The target was an ArnR1-like winged helix-turn-helix domain-containing protein from Archaeoglobales.

Target sequence: MEELIGHITSNRSKIKVLEVLSRKSADIRTISKITRIPLKILEGVVKELEADGILRDEDGELKITERGLRVIANLKGI

Starting minibinder: MRRREERERRFRELWRLYVRVIGDADSEEYRNFYRLKDSMDDREFREFYREARRELREGLRELRRRR

Here is the predicted structure of the unmutated complex.
């Protein structure tokens, strides 16, 4: 857990995605526009976050998980 | 103009824009970006380049708001 948190907090693109999803669920195109991460790059970022259990894809709508919320809490509180 | 050299030039342009817009980027992001570039044929890369450049330039404009 601590190594996962450290990895994500050192990756700017992952932080930006989590910040968006901490406020609302959204599809990948919406996240791309908010973050300005090009869609093709964002696809890879999302896949890594999904593999780590940080977010979940529900029919194209991306949602932050409880594990993802812990990462964000660590970033904000610490 | 040789296609390979142009492709490399465009890749470097995109990477510099990415760093400016997204902020501090680590070596993992660079490697992922480089692998993505290598996975594309010329047509795929041109489409990717146009779209990515547009998004990143819009992001840079938002950060600067000096124009």
């Amino acid at each position: 857990m601590e190594e996962l948190i450290g990895h994500i907090t050192s990756n700017r693109s992952k932080i930006k995605v989590l910040e968006v999803l901490s406020r609302k669920s959204a599809d990948i195109r919406t996240i791309s526009k908010i973050t300005r991460i090009p869609l093709k790059i964002l696809e890879g970022v999302v896949k890594e976050l999904e593999a780590d259990g940080i977010l979940r894809d529900e029919d194209g709508e991306l949602k932050i998980t409880e594990r993802g919320l812990r990462v964000i809490a660590n970033l904000k509180g610490i | 103009m040789r296609r390979r050299e142009e492709r490399e030039r465009r890749f470097r342009e995109l990477w510099r824009l990415y760093v400016r817009v997204i902020g501090d980027a680590d070596s993992e992001e660079y490697r992922n970006f480089y692998r993505l570039k290598d996975s594309m044929d010329d047509r795929e890369f041109r489409e990717f380049y146009r779209e990515a450049r547009r998004e990143l330039r819009e992001g840079l404009r938002e950060l600067r708001r000096r124009r």

All structures and outcomes here came from comparing computed predictions, and none was measured.

## Variant 1: positions 22 and 36

The binder was changed from I to F at position 22 and L to M at position 36. In helix 1, I22 had rested against target R12, K16 and I37, while L36 in helix 2 had met target K40 and I41. The variant ranked lower than the starting design, which remained the current lead. M36 kept both partners, but F22 lost target R12 and binder Y18 lost target P38, suggesting that the ring fitted less well.

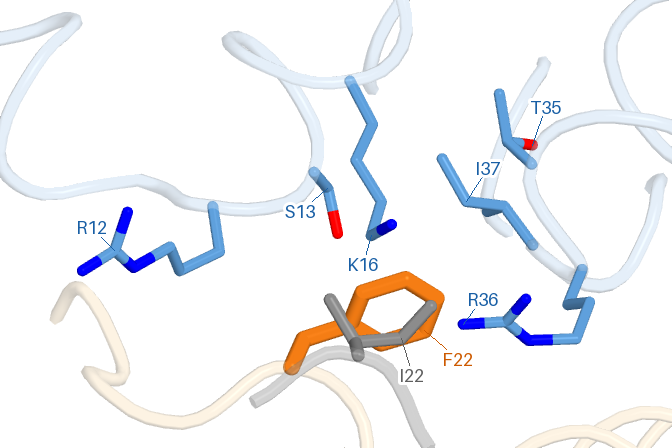
I to F at position 22, with the old side chain gray, the new one orange and target residues, including R12, K16 and I37, blue. Each close-up shows one of several predicted models, with close polar atoms joined by dashes; some don't hold up in repeat predictions, and the text doesn't count them.

## Variant 2: positions 51 and 62

Helix 3 received E to L at position 51 and E to K at position 62. E51 had no steady partner, whereas E62 had formed a salt bridge with target R36. Predicted affinity was far lower. The binder could not be placed reliably, possibly because lysine turned an attraction to arginine into repulsion.

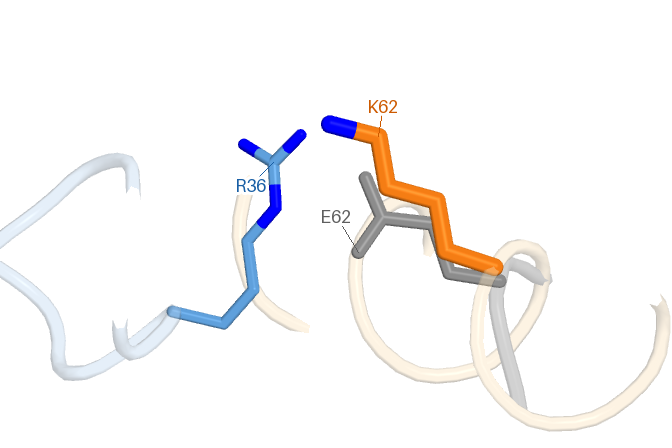
E to K at position 62, overlaid on the earlier pose beside target R36.

## Variant 3: positions 56 and 62

L to I at position 56 altered a contact with target P38, and E to Y at position 62 replaced an acid paired with target R36. Together they were predicted to be severely damaging. No dependable binding arrangement emerged, and either the lost charge or isoleucine's branching near the backbone could have been responsible.

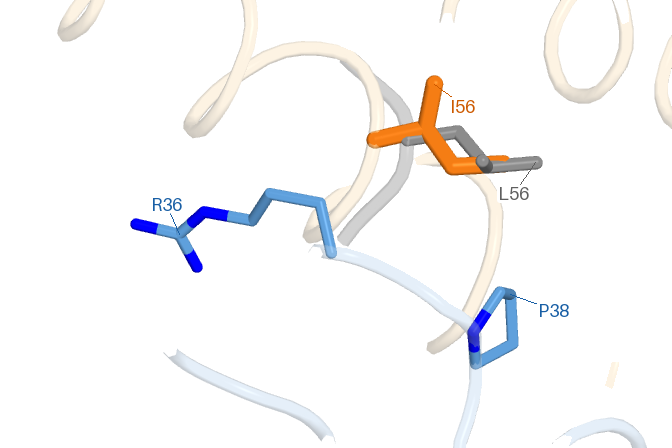
L to I at position 56, overlaid on the earlier pose near target R36 and P38.

## Variant 4: position 62

E to D at position 62 shortened the same acidic partner of target R36. The substitution was predicted to be neutral and was not kept. D62 preserved the salt bridge, suggesting that charge mattered more here than reach.

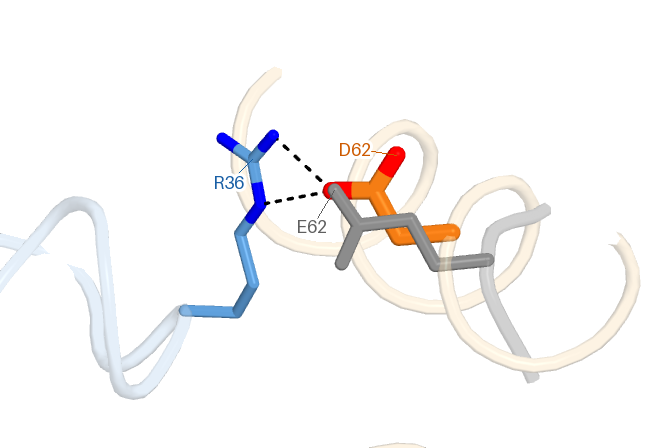
E to D at position 62, beside target R36.

## Variant 5: positions 22 and 56

I to Q at position 22 came with L to F at position 56. I22 had touched target R12, K16 and I37, and L56 had touched target P38. This variant was expected to be a much weaker binder. Its placement was uncertain, but a polar amide may have suited the first patch poorly, or the ring may have crowded the proline.

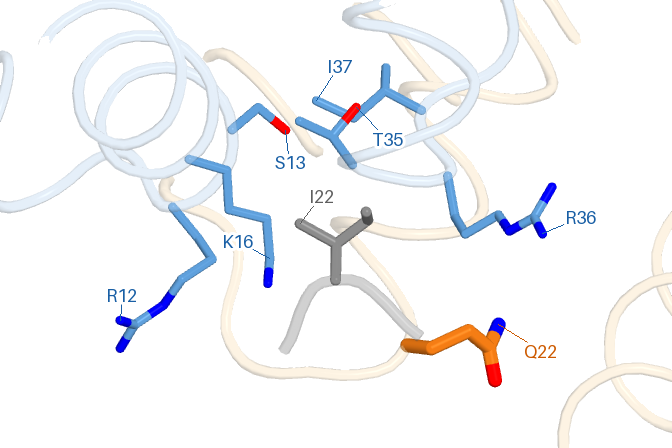
I to Q at position 22, overlaid on the earlier pose near target R12, K16 and I37.

## Variant 6: positions 48 and 56

Two helix 3 residues grew, through F to W at position 48 and L to F at position 56. F48 had lain against target K40 and I41, and L56 against target P38. The variant ranked far lower. No reliable complex was modelled, perhaps because this face lacked room for larger rings.

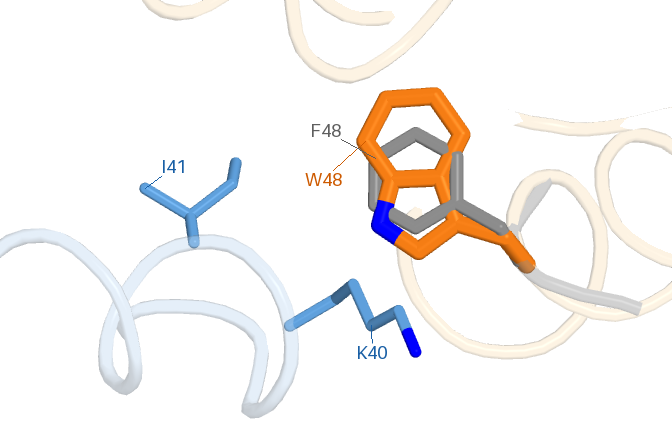
F to W at position 48, overlaid on the earlier pose beside target K40 and I41.

## Variant 7: positions 33 and 40

F to M at position 33 changed a helix 2 contact with target I41, and M to E at position 40 changed a loop contact with target K40. The pair was predicted to be strongly deleterious, leaving the new contacts unresolved. Although glutamate can pair with lysine, it may have sacrificed packing against the lysine's hydrocarbon stem.

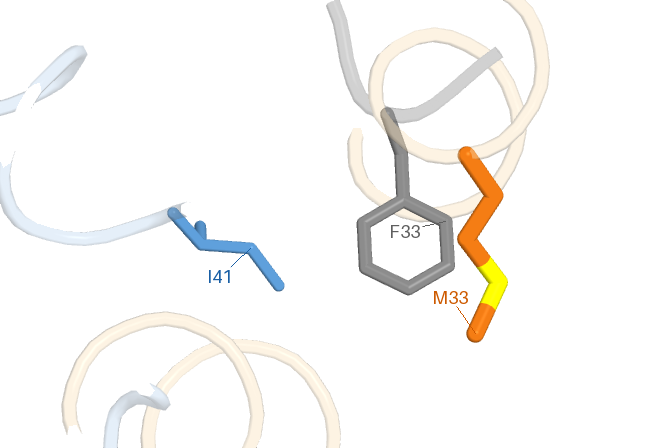
F to M at position 33, overlaid on the earlier pose beside target I41.

## Variant 8: positions 26 and 51

D to E at position 26 lengthened a loop residue that had grazed target S10 and N11, while E to N at position 51 replaced one without a steady partner. The substitutions were predicted to be tolerated, with no clear gain, and were not retained. E26 only brushed target S10 and N51 remained free, which probably explained the indifference.

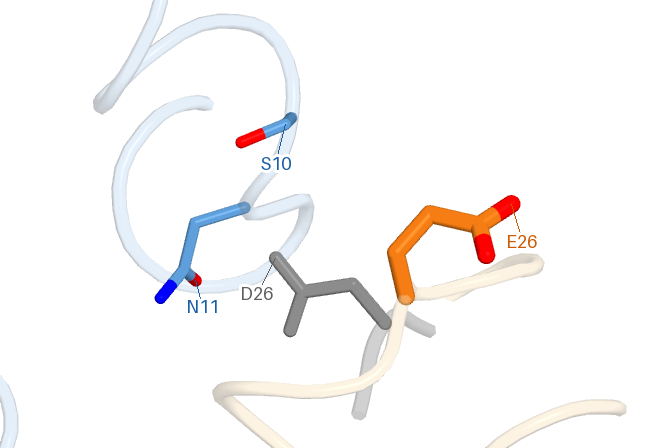
D to E at position 26, near target S10 and N11.

## Variant 9: position 29

E to D at position 29 shortened a helix 2 residue that had touched target N11 and hydrogen-bonded to target S13. Predicted affinity was much lower, and the binder had no well-defined placement. Since the charge was unchanged, shorter reach or aspartate's poorer fit in helices was the likely cause.

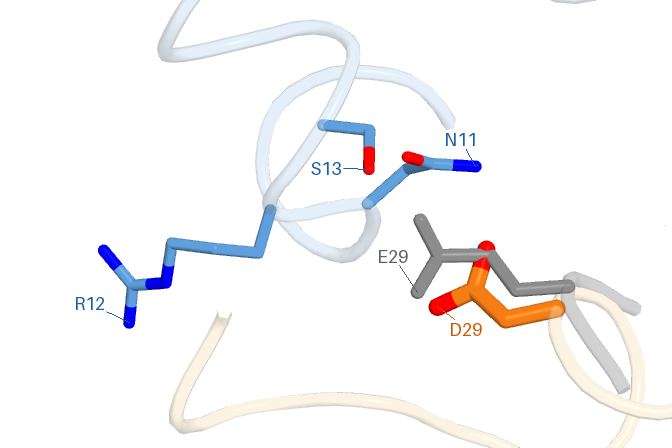
E to D at position 29, overlaid on the earlier pose near target N11, R12 and S13.

## Variant 10: positions 22 and 26

I to Q at position 22 was combined with D to N at position 26. I22 had leaned on target R12, K16 and I37, while D26 had skimmed target S10 and N11. A far weaker binder was expected, with no trustworthy contacts to inspect. Both variants carrying Q22 fared badly, hinting at a need for nonpolar packing there, although neither isolated it.

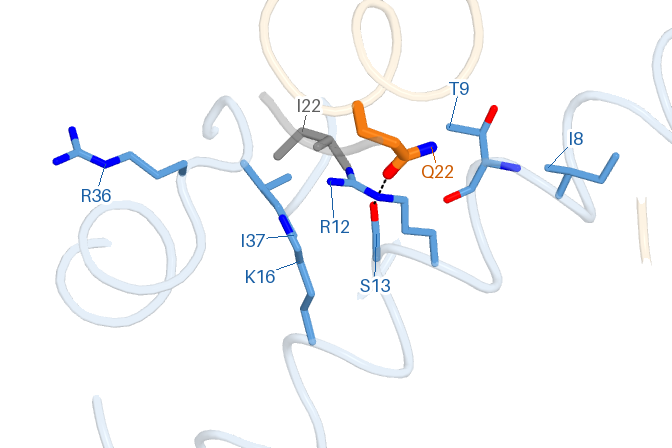
I to Q at position 22, with target residues including R12, K16 and I37.

## Variant 11: positions 40 and 59

M to I at position 40 accompanied G to I at position 59. M40 had contacted target K40, and G59 had just reached target R36. The combination ranked far lower and gave no convincing docked structure. A bulky group in place of glycine may have crowded target R36, though losing the methionine could also have mattered.

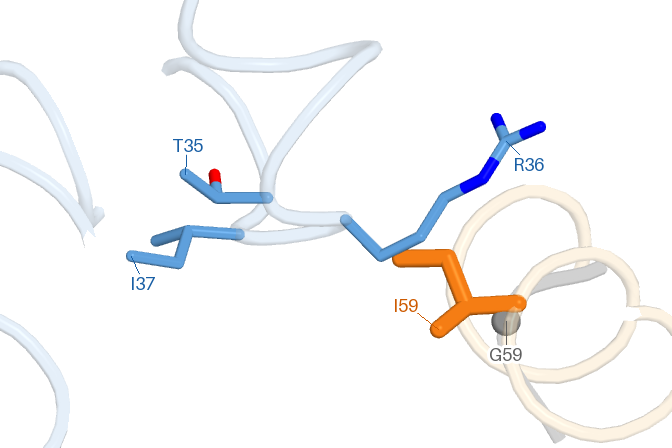
G to I at position 59, overlaid on the earlier pose near target T35, R36 and I37.

## Variant 12: positions 28 and 33

Helix 2 received E to G at position 28 and F to M at position 33. E28 had sat near the similarly charged target E48, and F33 against target I41. The pair was predicted to be beneficial, and this variant became the current lead. G28 had no steady partner, M33 still met target I41, and binder D26 and E55 gained hydrogen bonds to target S10 and the backbone of target L39, respectively. Relief of repulsion was a plausible reason, but neither substitution was tested alone.

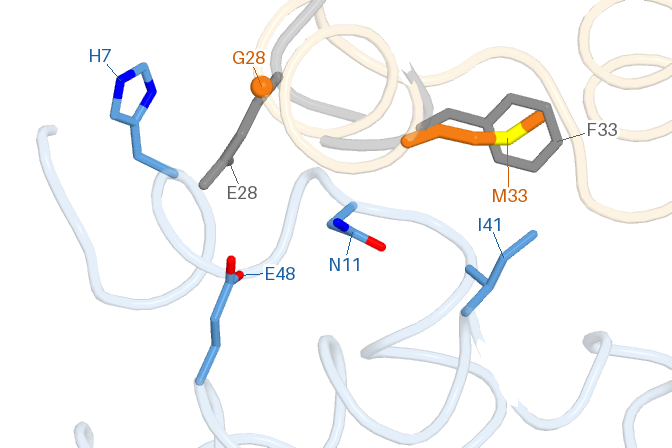
E to G at position 28 and F to M at position 33, near target N11, I41 and E48.

## Variant 13: position 52

A to V at position 52 enlarged a small helix 3 residue touching target P38. Predicted affinity was higher, so V52 joined G28 and M33 in the current lead. Valine kept the proline contact, and its extra methyl groups probably filled spare space. Other contacts shifted: binder Y18 regained target P38, binder D24 reached target R12, and binder I22 exchanged target R12 and K16 for R36.

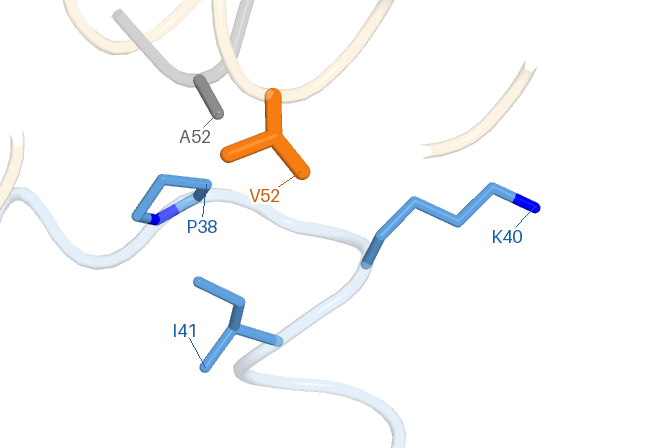
A to V at position 52, beside target P38, K40 and I41.

## Variant 14: positions 32 and 55

N to L at position 32 was paired with E to S at position 55. In the current lead, N32 had only grazed target N11, I41, V45 and E48, while E55 had touched target P38 and hydrogen-bonded to the backbone of target L39. The variant was expected to be a stronger binder and became the current lead. L32 settled against target G44, V45 and E48, S55 stayed on target P38, and binder D24 gained a salt bridge with target R12. Better nonpolar packing on the target helix may have outweighed the hydrogen bonds lost to target S13 and L39, although the two substitutions were not separated.

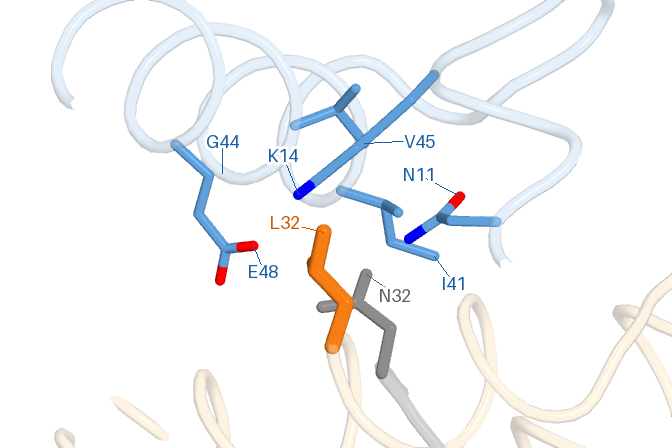
N to L at position 32, with target residues including G44, V45 and E48.

## Variant 15: position 63

L to I at position 63 reshaped a helix 3 residue lying against target R36. This was predicted to be damaging, and leucine was retained. I63 hardly reached the arginine, suggesting that shape mattered even between side chains of equal size.

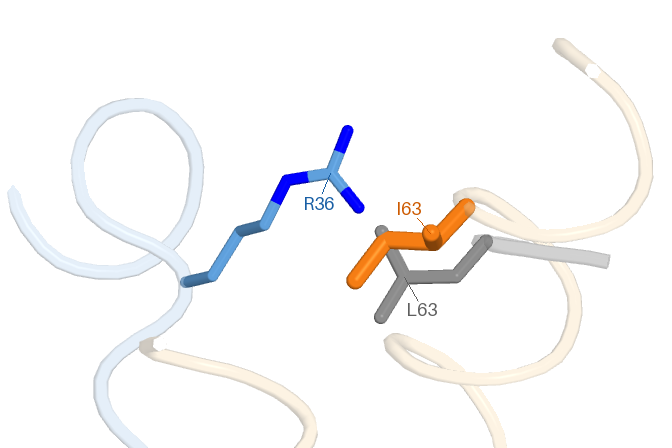
L to I at position 63, beside target R36.

## Variant 16: position 26

D to N at position 26 neutralized a loop residue that by then touched target N11 and R12 and hydrogen-bonded to the latter's backbone. The variant ranked lower and was set aside. N26 formed hydrogen bonds along the target backbone from T9 to R12, so its contacts did not explain the result. Losing negative charge near target R12 was one possibility.

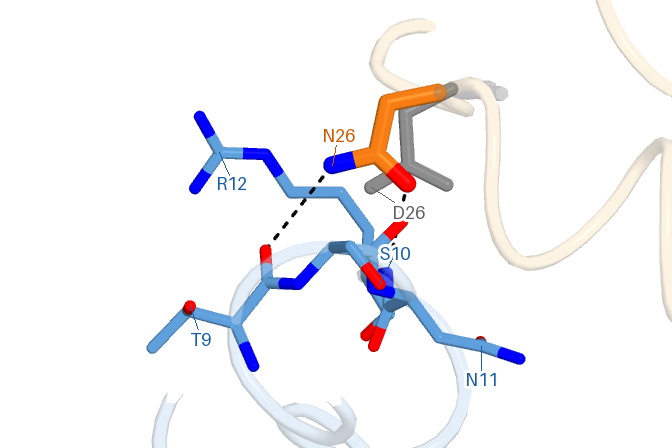
D to N at position 26, near target T9, S10, N11 and R12.

## Variant 17: positions 18 and 63

Y to L at position 18 came with L to W at position 63. Y18 in helix 1 had covered target P38 and I41, and L63 had met target R36. The pair was predicted to be highly deleterious. L18 reached only target I41, W63 had no steady partner, and binder I22 lost target R36 and I37. Poorer shape matching at either site may have loosened the neighboring contacts.

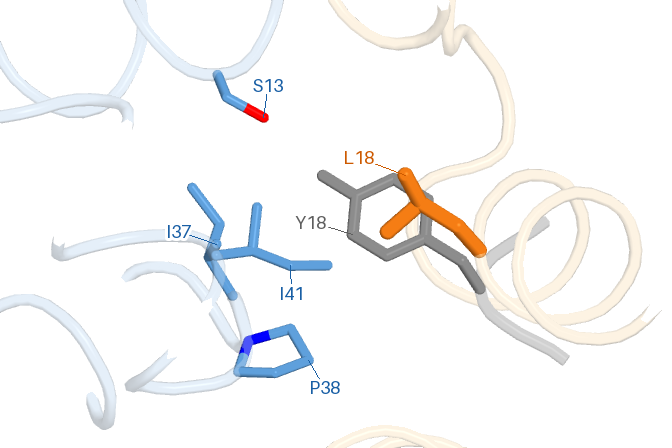
Y to L at position 18, near target S13, I37, P38 and I41.

## What the predictions favored

The best design was variant 14, which ranked far higher than the start and carried the new residues G28, L32, M33, V52 and S55.

Final sequence: MRRREERERRFRELWRLYVRVIGDADSGEYRLMYRLKDSMDDREFREFYREVRRSLREGLRELRRRR

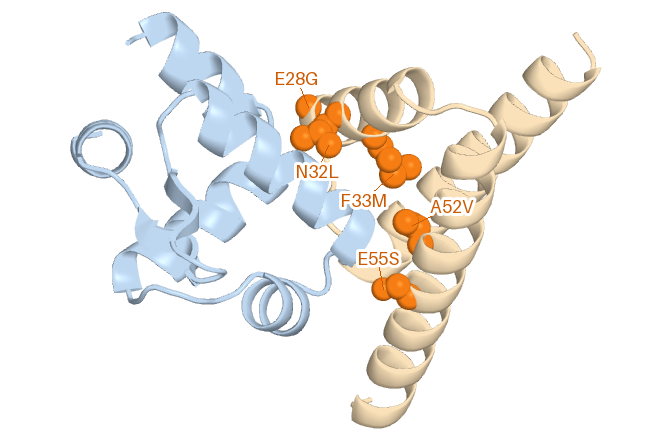
The final complex, with the target pale blue, the binder pale orange and side chains that differ from the start as orange spheres.

The predictions favored a closely fitted, largely nonpolar face over target P38, K40 and I41, built from the binder's aromatic Y18 and F48 and aliphatic M33, V52 and L56. Binder L32 and L36 extended it along the target helix around G44, while binder I22 and L63 met the target loop at R36.

At the polar edge, they favored acidic binder residues at positions 24 and 26 near target R12, and the full length of glutamate at position 29. They probably also favored no negative charge at binder position 28 and an acid at position 62, although its salt bridge was not among the final contacts.

The changes to avoid were D29, N26 and I63 in the binder, each predicted to be damaging alone. Paired substitutions also cast doubt on a polar or aromatic residue at position 22, a smaller one at 18, replacing M40, and extra bulk at 48, 56, 59 or 63.